Designing a nanobody against small ubiquitin-related modifier

The target was small ubiquitin-related modifier from Brassiceae.

Target sequence: MSATQEDDKKPVDEGEARIILKVKIVDGYEVIFRMQRSAQLKKLMNAFCDRNFVDFDSIIFLFDGRPLRAEQTPDELDMKDGDEIEAMLNQSGGP

Starting nanobody, numbered sequentially along its chain: QVQLVETGGGLVQTGGSLRLSCKASGRTSSIYLMGWFRQAPGKERDFVAKIGWSGGTTTYADSVKGRFTISRDNASNMVYLLMNNLKPEDTAVYYCAARLFSSNPRLRGFGPIYWGQGTQVTVSS

Modelled complex:
């Protein structure tokens, strides 16, 4: 009767847990997003660019001063409710 | 300095089609993005579709994917929105929008937005 038991009392909700994130641009304008913690940040990035009518390739998103990648998730970055993402002009190409 | 004029709105039955047109005129050389928004009564203005001026990349709101197609004609400074399989929830005033580059290099992609006057689309059941 010796089996390693995992704690399976938790609801199956790790892919369904939601988080509220704030995306800010340089002039103080802020947009609030609600997304699943397991979802790729690509969804948030696209929604931001659509809402603010900017080209996706012209924006860099930062969390804790570091560039975010579209494939990353809030879970793997251990983001918390109310965390802020900065949206900045991508300066890498000039004109 | 940039003027946008929409045409093509009207009344159409559910399942029908319309094509909206937007002509950009004036100082259009700084336009890098054009697109469409819509506003239903009592709601905020919502994104519908956008198209990159130089790159041609298109993006759509989830609610219109597969039904709407944005396109452009660079020679005439026209942007089009082909709306197929229209539904009553598509009823709104549709606005053409253009985003310009900013003269401030720190804000290059966040230049001014110009809006058209809007054109009414009504989808009857």
């Amino acid at each position: 009767m010796s089996a390693t038991q995992e704690d399976d009392k938790k609801p199956v909700d790790e892919g369904e847990a939601r988080i509220i994130l704030k995306v800010k641009i340089v002039d103080g304008y802020e947009v609030i997003f609600r997304m699943q913690r397991s979802a790729q940040l690509k969804k948030l990035m696209n929604a931001f660019c659509d809402r603010n009518f900017v080209d996706f390739d012209s924006i860099i998103f930062l969390f804790d001063g570091r560039p975010l990648r579209a494939e990353q998730t809030p879970d793997e970055l251990d983001m918390k409710d109310g965390d802020e993402i900065e949206a900045m002009l991508n300066q890498s190409g000039g004109p | 300095q940039v003027q946008l004029v929409e045409t093509g709105g009207g009344l159409v039955q559910t399942g029908g089609s319309l094509r909206l047109s937007c002509k950009a005129s004036g100082r259009t050389s700084s336009i890098y993005l054009m697109g469409w928004f819509r506003q239903a009564p009592g709601k905020e203005r919502d994104f519908v579709a956008k198209i990159g001026w130089s790159g041609g990349t298109t993006t759509y709101a989830d609610s219109v994917k597969g039904r709407f197609t944005i396109s452009r004609d660079n020679a005439s400074n026209m942007v089009y929105l082909l709306m197929n399989n229209l539904k009553p929830e598509d009823t709104a005033v549709y606005y053409c929008a253009a985003r310009l580059f900013s003269s401030n290099p720190r804000l290059r992609g966040f230049g001014p937005i110009y809006w058209g006057q809007g054109t009414q689309v009504t989808v009857s059941s």

Every structure and every change in binding described here was predicted by computation, not measured.

1. After the substitutions G35I and F110S, predicted binding deteriorated. In the parent, here the starting nanobody, G35 in CDR1 had grazed target F53, and F110 in CDR3 had rested against target I25, V54 and I59. The variant could not be placed reliably on the target. Crowding by isoleucine and loss of the aromatic ring were both plausible causes, and the pair did not separate them. The parent was kept.

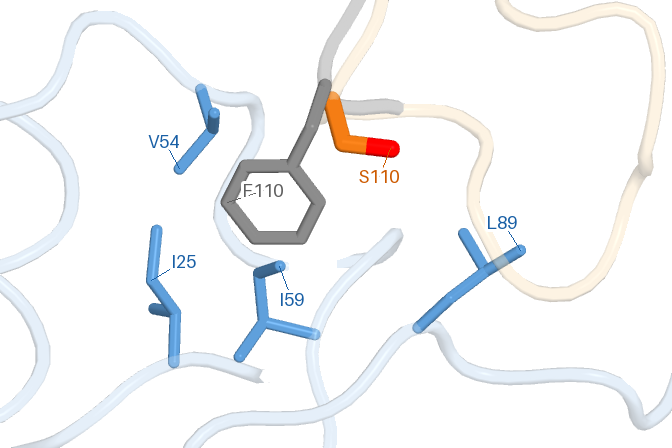
Binder F110S, overlaid on the parent's pose, with the old side chain in gray, the new one in orange and target I25, V54, I59 and L89 in blue. The close-ups each come from a single predicted structure, whose polar contacts are dashed; the text counts only contacts that most of the models share.

2. With K50Y, the binder's modelled hold on the target was essentially unchanged. The CDR2 lysine had formed a salt bridge with target D50 and hydrogen bonds to the backbone of target C49 and V54. Tyrosine kept the lysine's contact with target F53 but bonded instead to target D55 and the backbone of F56, while binder Y32 gained bonds to target D55 and S58. One polar network apparently compensated for the other, and K50 was retained.

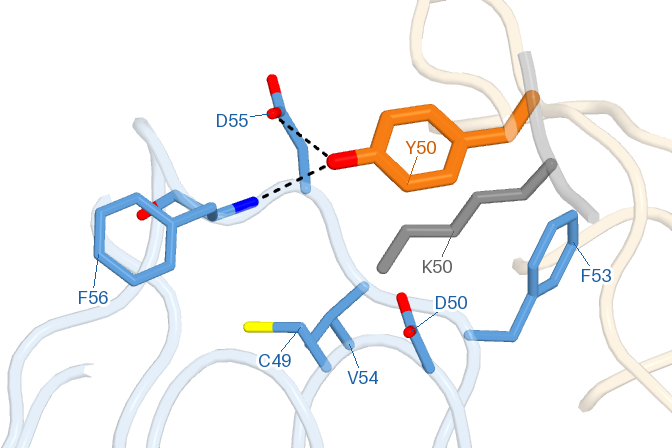
Binder K50Y with target C49, D50, F53, V54, D55 and F56.

3. The binder was changed by S102R, and what followed was a predicted enhancement of binding. Serine at this CDR3 position had made no lasting contact, whereas arginine lay against target L89. Binder Y32 also gained hydrogen bonds to target S58 and the backbone of D55. Arginine has a long aliphatic stem, so reach may have mattered more than charge. This variant became the parent.

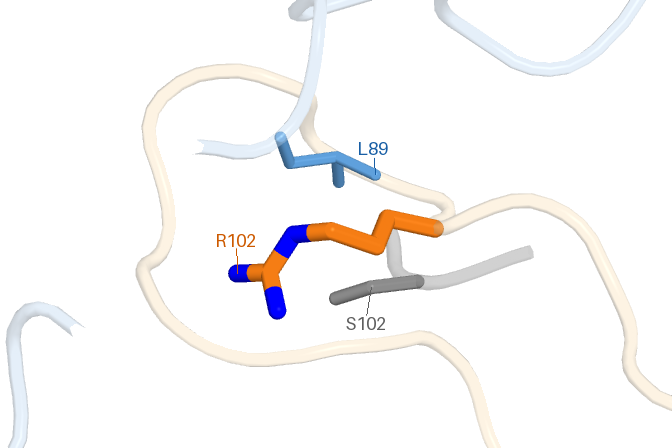
Binder S102R with target L89.

4. Evaluation of S29W together with A97M suggested far poorer predicted binding. Binder S29 in CDR1 had lacked a stable partner, while A97 in CDR3 had sat against target F53. No dependable complex emerged for the variant. Methionine may have taken up room needed by the target's ring, although an effect of the tryptophan could not be excluded. Neither substitution was kept.

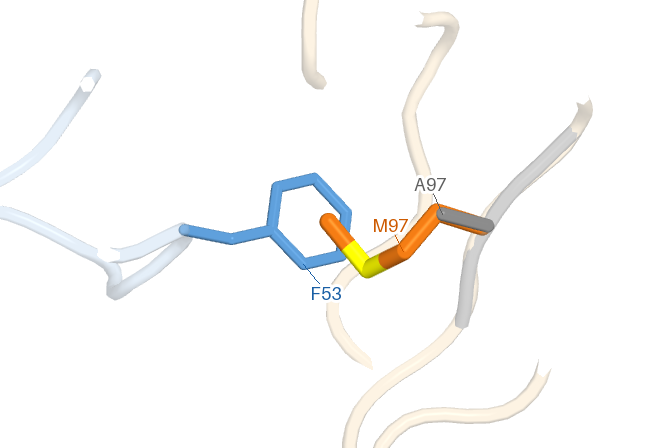
Binder A97M, overlaid on the parent's pose, with target F53.

5. The variant carrying S29R and R99H was predicted to be a worse binder. Binder S29 had no regular contact to lose, but R99 in CDR3 had hydrogen-bonded to the backbone of target N52 and F53 and leaned on F53 and V54. The shorter histidine might not have reproduced these interactions. With the variant's placement uncertain and two positions changed, the cause remained open. The parent stood.

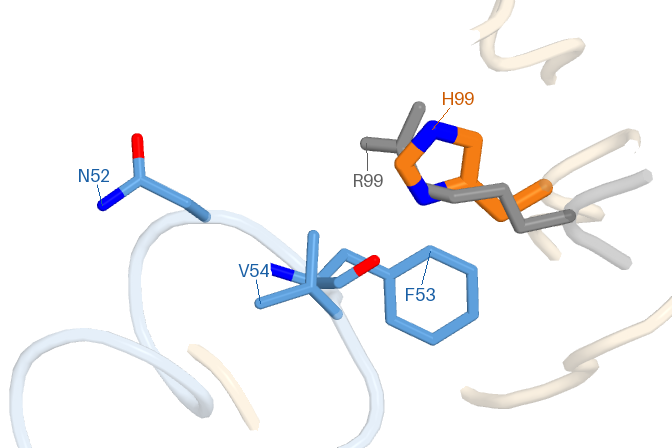
Binder R99H with target N52, F53 and V54.

6. After R108P and G109F in CDR3, computed binding improved. Binder R108 had rested on target V26, whereas proline only brushed target D27. Binder G109 had skimmed target V26 and L89, whereas phenylalanine settled against the hydrophobic target residues I25, I59, M88 and L89. Binder F110 also gained contact with target N52. Added nonpolar burial or a stiffer loop could have explained the gain, so neither substitution earned the credit alone. Both were carried forward.

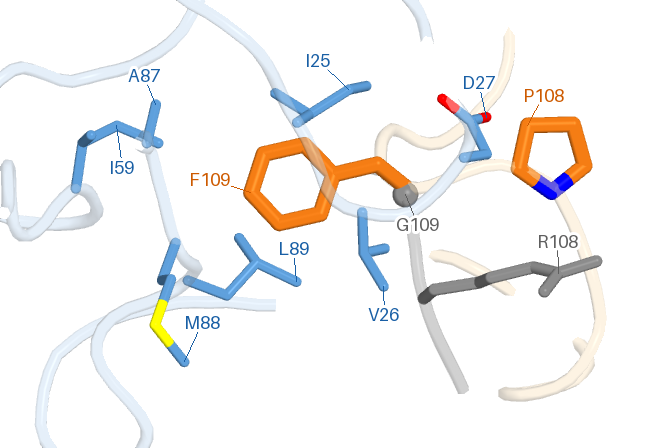
Binder R108P and G109F with target I25, V26, D27, I59, A87, M88 and L89.

7. With G35P, the binder's predicted grip loosened sharply. Glycine had made only glancing contact with target F53, and the proline variant had no trustworthy binding arrangement. Proline restricts the backbone and removes an amide hydrogen, so it may have distorted the binder surface next to the target's ring. The parent kept G35.

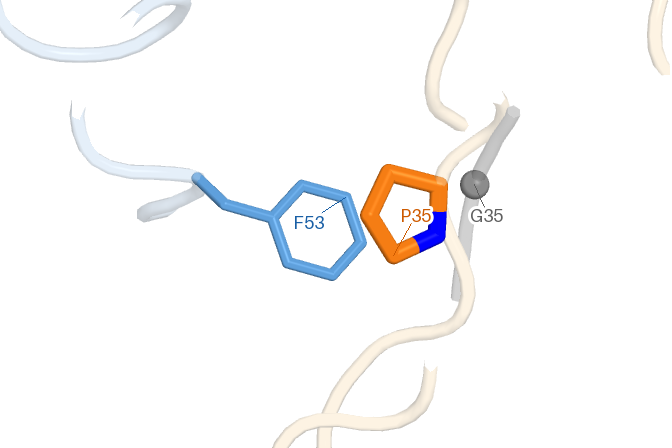
Binder G35P, overlaid on the parent's pose, with target F53.

8. The binder was changed by T59R and R99L, with no net effect on predicted binding. In CDR2, threonine had scarcely reached target D50, whereas arginine formed a salt bridge with it and touched target N46. Leucine at binder position 99 still met target F53 but lost the arginine's backbone hydrogen bonds. Elsewhere, binder Y32 rearranged its bonding, L33 lost target V54, and binder F109 and F110 reached target F48 and Y29, respectively. Gains and losses may have cancelled, and the parent was retained.

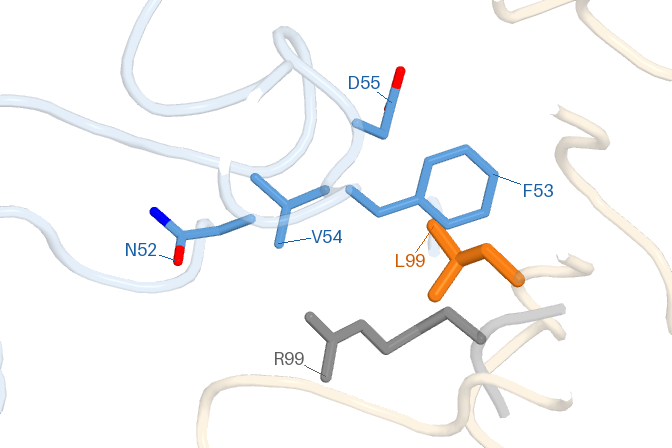
Binder R99L with target N52, F53, V54 and D55.

9. Modelling G52L pointed to better binding. Glycine at this CDR2 position had offered no consistent contact, while leucine lay against target D55. Binder F110 lost its contact with target N52. Leucine cannot pair with an aspartate's charge, so the benefit probably came from filling space beside that residue. The variant became the parent.

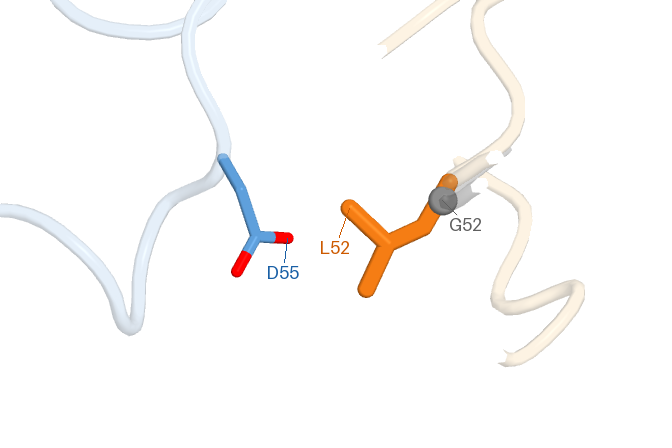
Binder G52L with target D55.

10. The substitution F109Y was predicted to be roughly neutral. In the current parent, binder F109 only grazed target D27 and L89, no longer occupying the hydrophobic patch where it had first been modelled. Tyrosine made fuller contact with target D27, but its hydroxyl gained no hydrogen bond to the target. The position appeared peripheral in this parent, and F109 stayed.

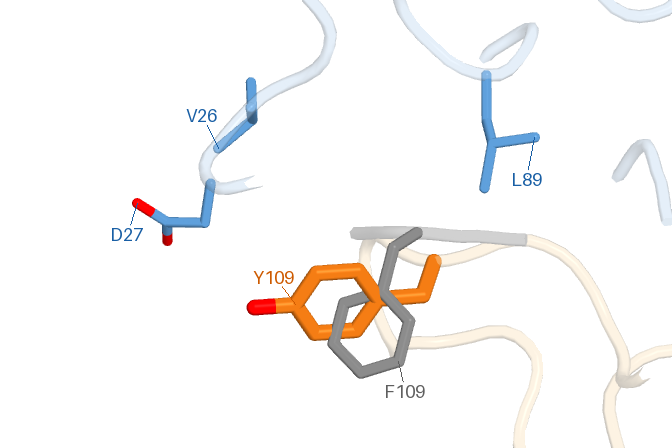
Binder F109Y with target V26, D27 and L89.

11. After Y32L, predicted binding deteriorated. The CDR1 tyrosine had hydrogen-bonded to target S58 and the backbone of D55, and had rested against target P95. Leucine held no stable contact. Binder R99 also lost target V54 and binder F110 lost target I59, although binder F109 gained target I25. This polar edge of the site seemed to need the reach and hydroxyl of tyrosine, which was retained.

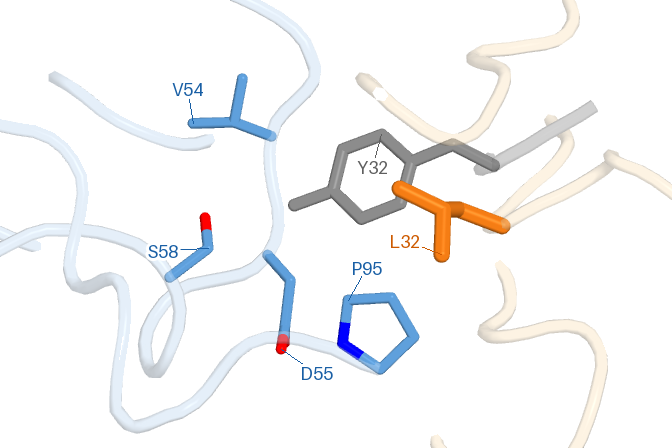
Binder Y32L with target V54, D55, S58 and P95.

12. With T59Y, the computed hold on the target loosened. Threonine had only brushed target D50, whereas tyrosine made a hydrogen bond to target D55, and binder F109 gained contact with target D27. These contacts did not explain the decline, a reminder that an added hydrogen bond need not improve a design. The parent was kept.

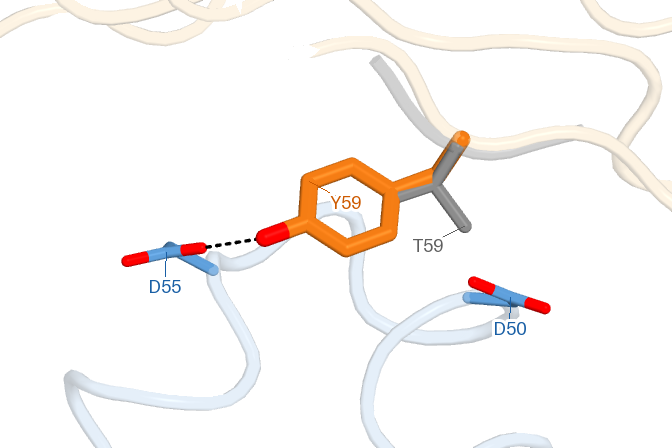
Binder T59Y with target D50 and D55.

13. The binder was changed by G35P and K50R, and a severe impairment of predicted binding followed. Binder G35 had bordered target F53, while K50 had engaged target C49, D50, F53 and V54. The variant's own contacts could not be assigned with confidence. Arginine preserved the positive charge in a different shape, but because G35P alone had already caused a large loss, little could be learned about K50R. Both were discarded.

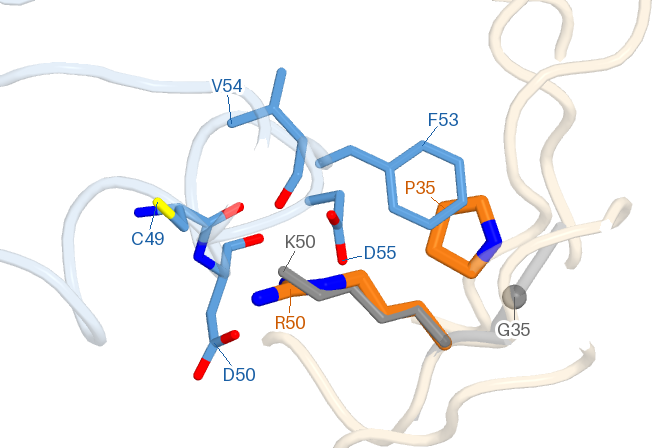
Binder G35P and K50R, overlaid on the parent's pose, with target C49, D50, F53, V54 and D55.

14. Calculations on F109I suggested unchanged binding. Isoleucine, like the parent's phenylalanine, made only marginal contact with target D27 and L89. Together with the tyrosine variant, this implied that binder position 109 accepted several bulky side chains and did not require an aromatic ring. The parent remained in place.

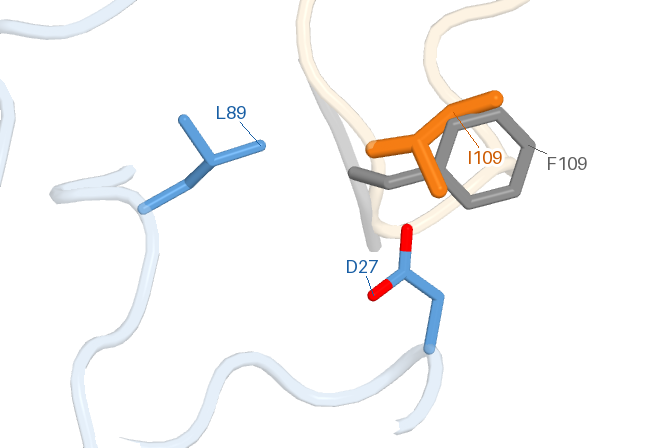
Binder F109I with target D27 and L89.

15. The L33Q variant was expected to be a much worse binder. Leucine in CDR1 had nestled against target F53 and V54, and no reliable placement was found once it became glutamine. The two side chains are broadly similar in size, so the likely cost was putting a polar amide against a hydrophobic surface. The substitution was dropped.

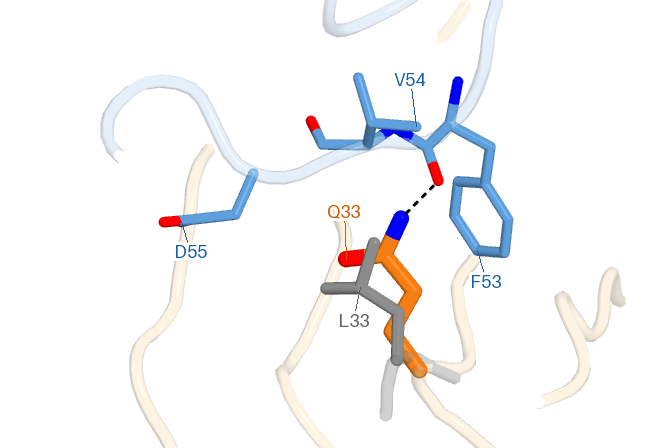
Binder L33Q with target F53, V54 and D55.

16. After R99Y, modelled binding deteriorated greatly. Arginine had combined hydrogen bonds to the backbone of target N52 and F53 with packing against F53 and V54. The variant gave no convincing complex. Since leucine had been tolerated here alongside T59R, lost hydrogen bonds might not have been the whole explanation, and a rigid ring may also have fitted poorly. Binder R99 was kept.

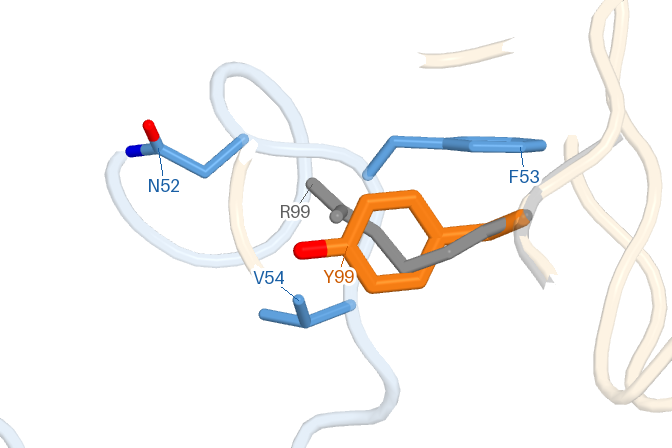
Binder R99Y, overlaid on the parent's pose, with target N52, F53 and V54.

17. With L33I, the binder's predicted hold tightened. Isoleucine kept the leucine's contact with target F53 and gave up that with target V54, while binder F101 in CDR3 came to rest on target G94. Moving the branch point preserved hydrophobicity and may have allowed a better overall fit, though the contacts alone did not establish this. The variant became the parent.

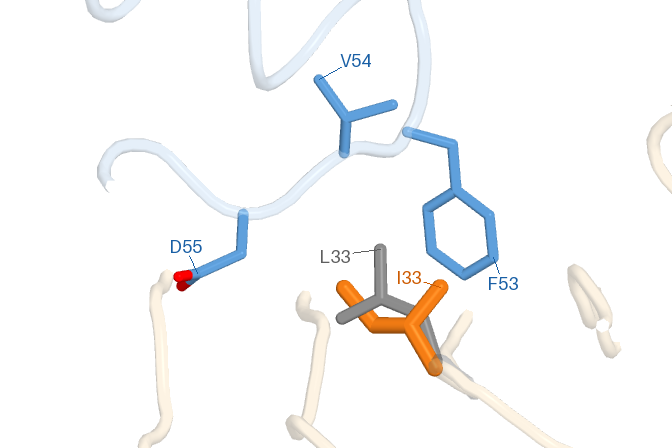
Binder L33I with target F53, V54 and D55.

18. The binder was changed by T58I, and no net effect on binding was predicted. Neither threonine nor isoleucine at this CDR2 position made a persistent contact with the target. The extra hydrophobicity presumably had no target surface to act on, and the substitution was not adopted.

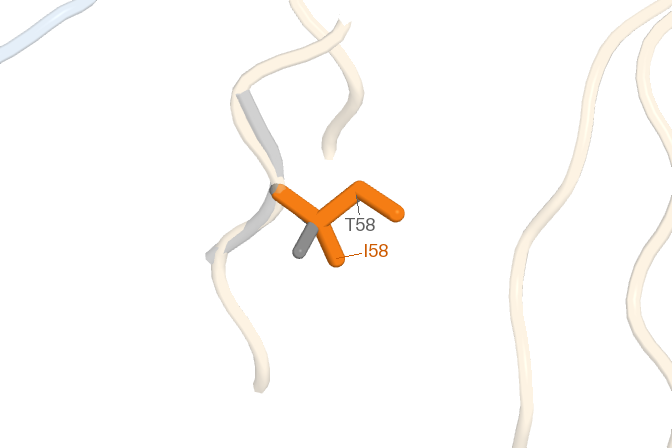
Binder T58I, with no target residue near enough to be drawn.

The best design overall carried L33I, G52L, S102R, R108P and G109F. It was predicted to bind far better than the starting nanobody, and its interface was modelled with confidence.

Final sequence: QVQLVETGGGLVQTGGSLRLSCKASGRTSSIYIMGWFRQAPGKERDFVAKILWSGGTTTYADSVKGRFTISRDNASNMVYLLMNNLKPEDTAVYYCAARLFRSNPRLPFFGPIYWGQGTQVTVSS

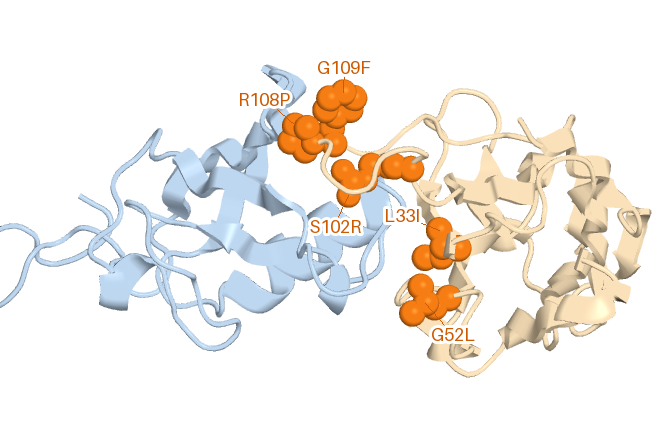
The whole final complex, with the target in pale blue, the binder in pale orange and the side chains that differ from the start as orange spheres.

Taken together, the predictions favored a binder that enclosed target F53, using I33, F37, A97 and I113 along with the long side chains of K50 and R99. Binder position 33 called for a hydrophobic residue, with isoleucine preferred to leucine. Polar contacts surrounded this center: binder K50 paired with target D50, binder K50 and R99 bonded to the target backbone, and binder Y32 bonded to target D55 and S58. There was some latitude, since tyrosine served comparably at binder position 50, as did leucine at 99 when accompanied by T59R.

Farther out, the predictions favored side chains long enough to reach the target, with binder L52 against target D55 and binder R102 against target L89 and P95. Binder F110 covered the hydrophobic target residues V54, I59 and L89. Binder P108 and F109 helped as a pair, although tyrosine or isoleucine did about as well at 109.

The predictions argued against proline at binder position 35, glutamine at 33, leucine at 32 and tyrosine at 59 or 99. Less certainly, because the evidence came from paired substitutions, they also disfavored added bulk at 35 or 97, histidine at 99 and serine at 110. The favored binder left room for target F53, lined that space with nonpolar surface and kept hydrogen-bonding side chains around its rim.